# Side-chain edits in a minibinder against bacterial DNA polymerase beta subunit

The site on the target, a bacterial DNA polymerase beta subunit, posed a mixed chemical problem. A helix exposed nonpolar side chains, while a neighbouring strand placed a leucine close to acidic groups. An 82-residue minibinder therefore had to cover greasy surface while accommodating charges and backbone groups that would otherwise face water. All structures and outcomes described here were computed, not measured.

Target sequence: MGTYKEVAIEMTTLSTNTISTASPLDIQRIVEICRHYGVAMVGLFGSQARGTANAQSDIDLLVRFAAPTSLLKAIALEQELETALGRHVDLLTEAALNPYLRANIISDLRVLYEAI

Starting binder: QLLYYTYRNMAAEFPEEDKEVLEILFKWVLKDPKGKMPKESVKFIADKVSKRAKELLPPINPEELVKIVAKWFPKKLLKLAQ

Backbone model:
């Protein structure tokens, strides 16, 4: 049985012009949807992870799928996340990153869930 | 070329059955990155994904799915290219 990390951030979350950290409920929803799609790891990066996001900011997510995943399934995951969160979601996979982009993303990465 | 290298890395993640669709999308972006995808390409992709689109939960009209893919692909490619 592996270990995973799930970050629940307890804060008073406002819907606009507030701290970028998602409420515990929003994080749980991201993780639930990702797990349904067979995601082994999901993390926040970009403005949400740095604390500089506003209410109009995209939600930048890095994922690793547990198994090879079809094009349509990957797009469906992104669409479902956007619907659930009411925000544009930019979903990247670890396998697609070049070294320069990977270094930037990893430096900001806040892991929300990781299976073992 | 950075864009071509980026495409190859991105496409390598997906099963062989998706490669034909991805190739059409990439050729479109290279030829007319600001324009709409040609109608014949839209129909071809719609035909290729038709069964899978109807099997989604909820099912999606294949032409609607092509619009989603056509919006998704250029954004994804450019994001990965930096």

Initially, binder helices 2 to 4 surrounded the target's Leu71, Leu72 and Ile75, the end of helix 4 lay along target Asp90 to Leu92, and helix 1 reached target Thr93. Each mutant was compared with the working design, the best binder up to that point. All edits refer to the binder.

## 1. Mutant E13N, V69P

The predicted binding of E13N with V69P fell far below that of the starting design. Binder Glu13, in helix 1, had hydrogen-bonded to target Thr93, and Val69, in helix 4, had rested against target Ile75. The mutant could not be placed reliably. Proline may have distorted the helix, although the shorter Asn13 could also have contributed.

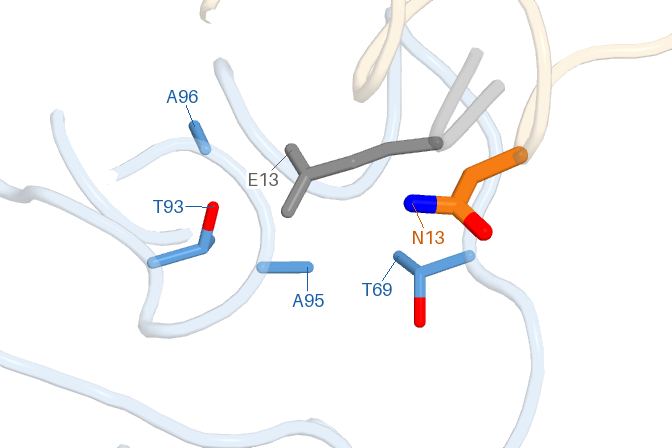
E13N near target Thr93 and Ala95, overlaid on the earlier pose, with the old side chain gray, the new one orange and target residues blue. Here and below, any dashes link polar atoms that lie close in one sampled model; the text goes by what most predictions agree on, which may be fewer bonds.

## 2. Mutant K48E, W72F, K79R

Together, K48E, W72F and K79R amounted to a large downgrade in predicted binding. Binder position 48 made no lasting contact either way. Phe72 retained tryptophan's contacts with target Leu71 and Ile75 and added Glu78, while Arg79 kept the salt bridge to target Asp90 but not Asp60. Binder Leu65 and Leu80 also lost contacts, so the smaller ring may have changed how helix 4 sat.

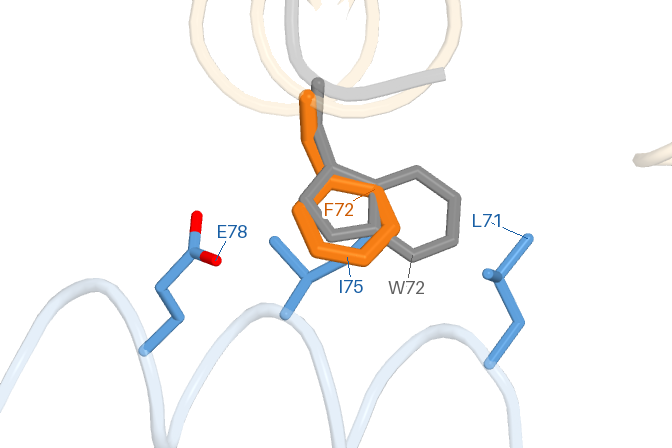
W72F beside target Leu71, Ile75 and Glu78.

## 3. Mutant K79R, Q82M

With K79R and Q82M, recognition of the target was predicted to remain about the same. Binder Arg79 again paired with target Asp90 but not Asp60, and Lys76 gained a salt bridge to Asp90. The terminal Met82 only grazed target Tyr100. Arginine thus seemed acceptable, shifting suspicion for mutant 2 toward its other edits.

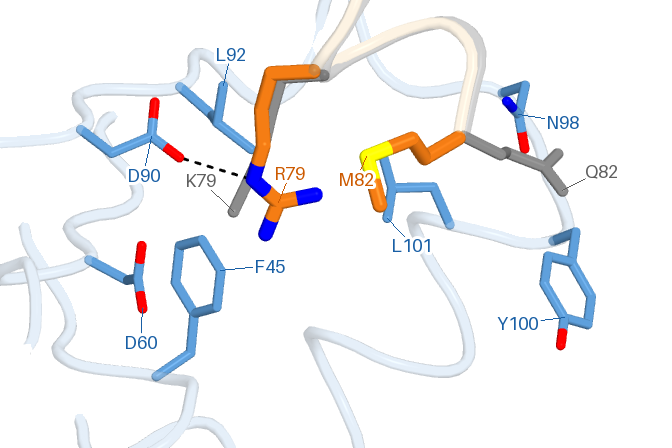
K79R and Q82M with target Asp60, Asp90, Leu92 and Tyr100.

## 4. Mutant V49R, K76E

The V49R, K76E mutant greatly underperformed the working design in predicted binding and had no dependable pose. Binder Val49, in helix 3, had touched target Leu72, while Lys76 had hydrogen-bonded to the backbone of target Leu91. Glutamate cannot replace that donor and would bring negative charge toward target Asp90. Crowding by the long Arg49 was also possible.

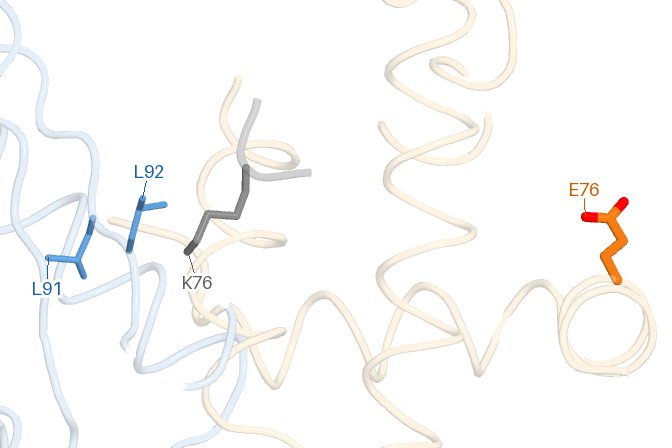
K76E near target Leu91 and Leu92, overlaid on the earlier pose.

## 5. Mutant R52E, K79R

R52E with K79R represented an upgrade to predicted binding, and both edits entered the working design. Binder Glu52, in helix 3, kept arginine's contact with target Leu72 and added a hydrogen bond to Ser70, whose hydroxyl suits a carboxylate partner. Binder Arg79 and Lys76 both paired with target Asp90. Since that arrangement had brought no gain in mutant 3, Glu52 was the likelier contributor, though it was not tested alone.

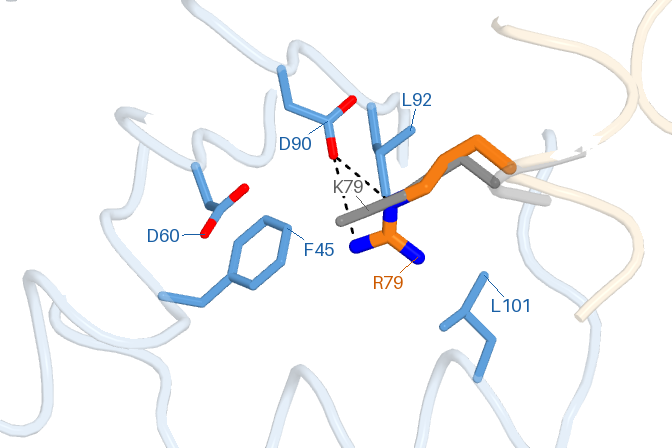
K79R with target Asp60, Asp90 and Leu92.

## 6. Mutant N9Y, E13I

Introducing N9Y and E13I left predicted recognition essentially unaltered. In binder helix 1, Tyr9 reached target Asn98 and Pro99, while Ile13 traded the hydrogen bond to target Thr93 for nonpolar contact across Thr93, Ala95 and Ala96. Binder Leu80 lost its contact with Ala96. Gains and losses may have cancelled, and neither edit was kept.

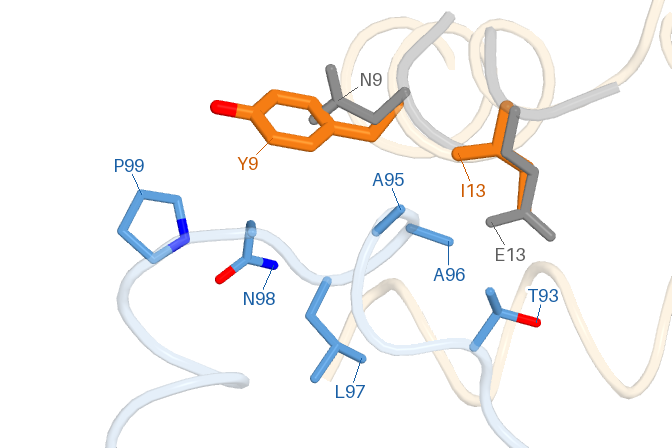
E13I and N9Y along target Thr93 to Pro99.

## 7. Mutant E13L, E52A, V69F

Modelled binding of the E13L, E52A, V69F mutant was far poorer than the working design's, and its placement was uncertain. The edits removed the binder's hydrogen-bonding groups for target Thr93 and Ser70 and enlarged the residue facing Ile75. Because a nonpolar residue 13 had just been tolerated, losing Glu52 was a plausible cause, but Phe69 could not be excluded.

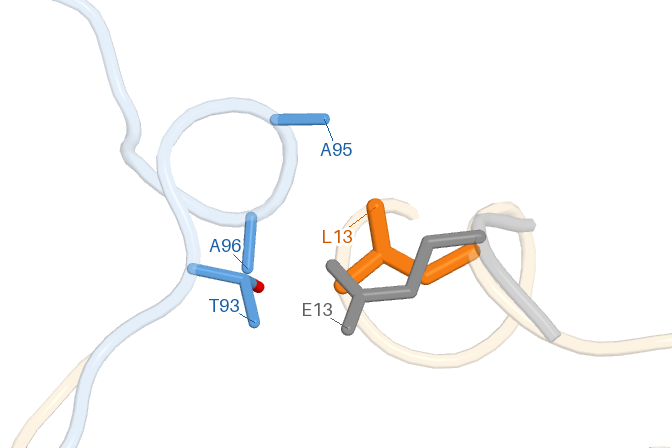
E13L near target Thr93, Ala95 and Ala96.

## 8. Mutant N9F, E52N, L80V

N9F, E52N and L80V made for a steep downgrade in computed binding. Binder Phe9 gained contact with target Ala96 to Asn98, but Asn52 lost the hydrogen bond to target Ser70 and scarcely reached Leu72. Val80 only brushed target Ala96 and lacked the backbone hydrogen bond to Asn98 that Leu80 had made. The shortened side chains probably cost more than the ring supplied.

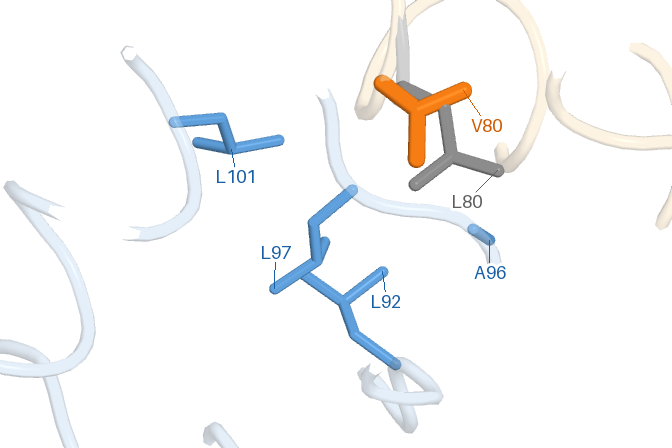
L80V with target Leu92, Ala96 and Leu101.

## 9. Mutant N9I, V69I, Q82H

When N9I, V69I and Q82H were made, recognition was expected to stay level. Binder Ile9 met target Ala96 and His82 met target Leu101, while Ile69 touched Ile75 just as valine had. The added contacts lay at the rim, where they apparently mattered little, and the edits were not retained.

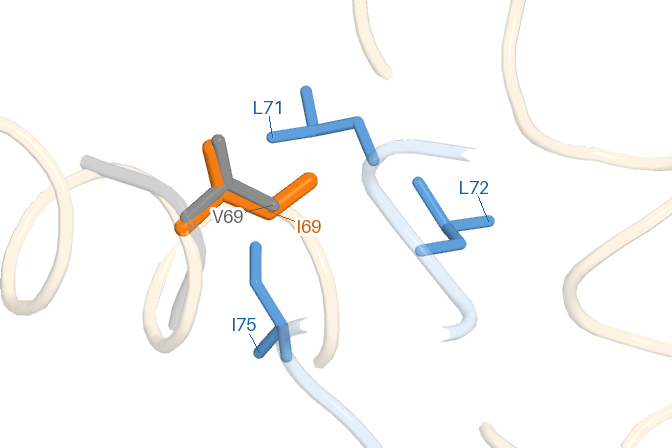
V69I facing target Leu71, Leu72 and Ile75.

## 10. Mutant E13D, L65Y, K76E

The E13D, L65Y, K76E mutant trailed the working design badly in predicted binding. Binder Asp13 no longer bonded to target Thr93. Tyr65 spread across target Leu71, Leu72 and Ile75, while binder Leu22 and Val49 lost contact there. Glu76 forfeited lysine's salt bridges to target Glu78 and Asp90 and its hydrogen bond to the Leu91 backbone. As in mutant 4, charge reversal was a likely liability.

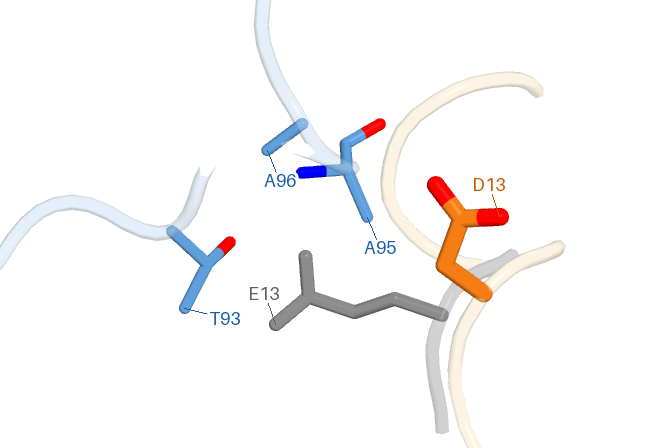
E13D near target Thr93, Ala95 and Ala96.

## 11. Mutant L22M, R79N, Q82K

Combining L22M, R79N and Q82K produced a major downgrade in predicted binding. Binder Met22 preserved the contact with target Leu71, and Lys82 made no persistent contact. The short, neutral Asn79 lost both the salt bridge to target Asp90 and the packing against Leu92, which offered the most direct explanation.

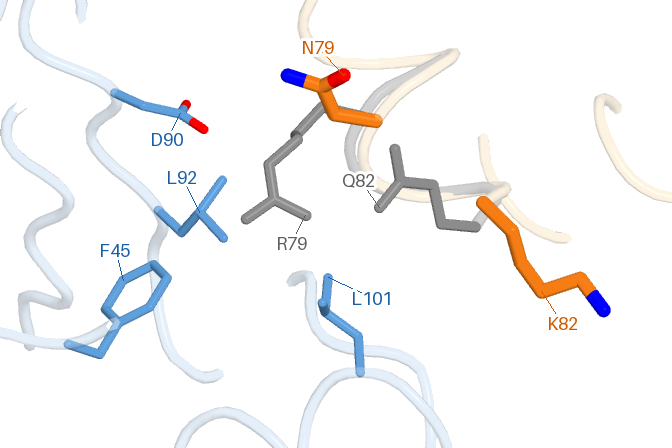
R79N and Q82K with target Asp90, Leu92 and Leu101.

## 12. Mutant D18E, I68R

With D18E and I68R in place, recognition was predicted to deteriorate. Binder Glu18, in helix 2, kept aspartate's hydrogen bond to the backbone of target Leu71 and also touched Ser70. Arg68 formed a hydrogen bond to target Gln79, which isoleucine had only skimmed. The contacts did not explain the decline.

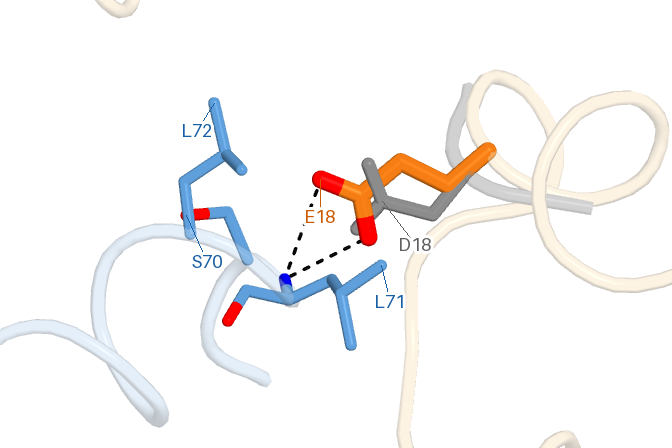
D18E beside target Ser70, Leu71 and Leu72.

## 13. Mutant I60V, R79K

Predicted binding of the I60V, R79K mutant paralleled that of the working design, which was retained. Binder loop position 60 stayed clear of the target. Lys79 regained the salt bridge to target Asp60 while holding Asp90 and Leu92, suggesting that either long cation could serve here.

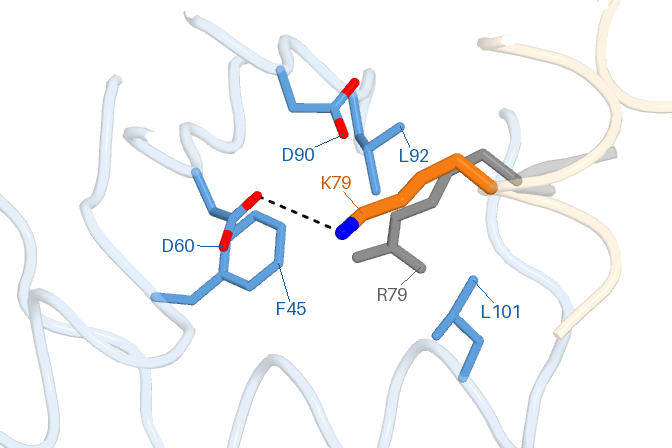
R79K with target Asp60, Asp90 and Leu92.

## 14. Mutant L22A, K76V, Q82Y

L22A, K76V and Q82Y constituted a severe downgrade in modelled binding, and no trustworthy complex emerged. Binder Ala22 shortened a side chain that had covered target Leu71, and Val76 removed the charge paired with target Glu78 and Asp90. Either loss seemed more consequential than the change at peripheral position 82.

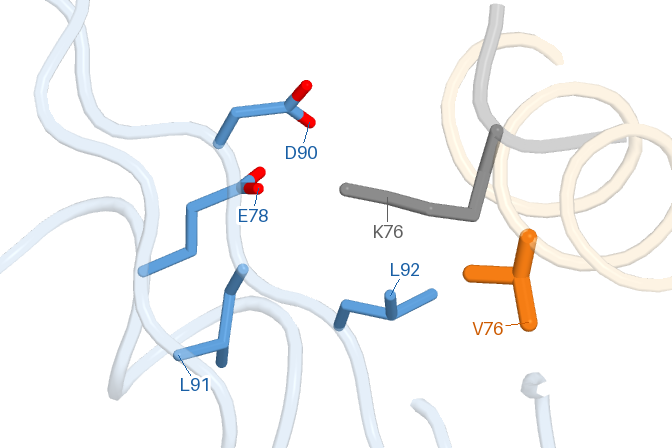
K76V near target Glu78, Asp90 and Leu91.

## 15. Mutant V49D, L57V, V69Y

Once V49D, L57V and V69Y were made, predicted recognition improved, and all three joined the working design. Binder Tyr69 spanned target Leu71, Leu72 and Ile75, whereas valine had reached only Ile75. Asp49 largely withdrew from Leu72, and Val57 lightly touched target His36, Tyr37 and Glu80. Binder loop residues Leu56 and Ile60 closed onto Leu72. Broader nonpolar coverage plausibly explained the gain, although no edit was isolated and phenylalanine at 69 had accompanied a loss in mutant 7.

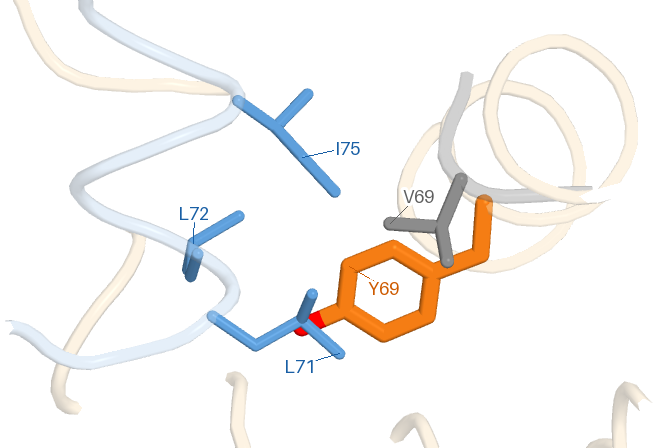
V69Y against target Leu71, Leu72 and Ile75, with the old binder overlaid on the new pose.

## 16. Mutant P58H, K76N, R79K

The P58H, K76N, R79K mutant fell far short of the working design in predicted binding, with no reliable pose. Binder Pro58 had rested against target Glu80 and may have shaped its loop. Lysine at 79 had been tolerated earlier, whereas Asn76 could not form salt bridges to target Glu78 and Asp90. Suspicion again fell on replacing Lys76.

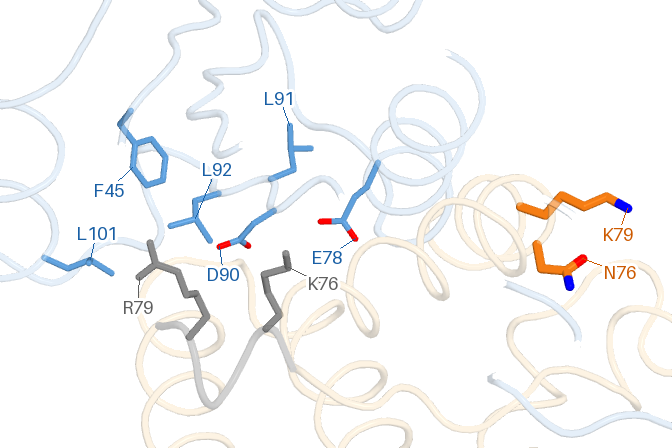
K76N and R79K near target Glu78, Asp90 and Leu92, overlaid on the earlier pose.

## 17. Mutant L22A, V57F

L22A with V57F was a large downgrade to predicted binding. Binder Ala22 no longer reached target Leu71. Phe57 lay against target Ile75 and Ala76, but binder Ile60 lost Leu72, and Phe14 lost target Ser70 and Ala74. A gap beside Leu71, a loop displaced by the ring, or both could have been responsible.

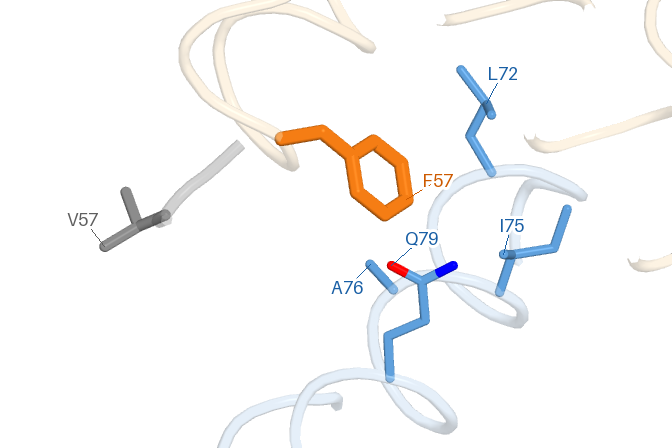
V57F near target Leu72, Ile75 and Ala76, with the old binder overlaid on the new pose.

## The final design and the target's preferences

Mutant 15 was the best design overall, carrying V49D, R52E, L57V, V69Y and K79R. It was predicted to bind better than the starting design, with a confidently modelled interface.

Final binder: QLLYYTYRNMAAEFPEEDKEVLEILFKWVLKDPKGKMPKESVKFIADKDSKEAKELVPPINPEELVKIYAKWFPKKLLRLAQ

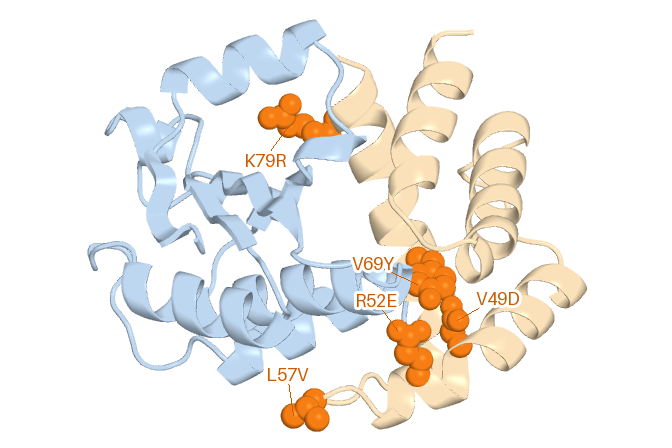
The final complex, with the target pale blue, the binder pale orange and side chains that differ from the start as orange spheres.

Although edits were always tested in groups, the predictions favored broad nonpolar coverage of target Leu71, Leu72 and Ile75. Binder Leu22, Tyr69 and Trp72 supplied it, supported by Phe14, Leu56, Ile60 and Leu65. Beside this patch, they favored Glu52 as an acceptor for target Ser70, with Asp18 bonding to the Leu71 backbone.

At the target's acidic edge, the predictions favored Lys76 against Glu78 and Asp90, a long cation at binder position 79, and Leu80 against Leu92 and Ala96. Binder positions 9 and 82 appeared permissive, and position 13 accepted isoleucine alongside Tyr9.

The changes to avoid were those that accompanied large predicted losses: replacing Lys76 with an acidic or neutral residue, shortening the side chain at binder position 22, 52, 72 or 80, removing the charge at 79, and placing proline at 69 within helix 4.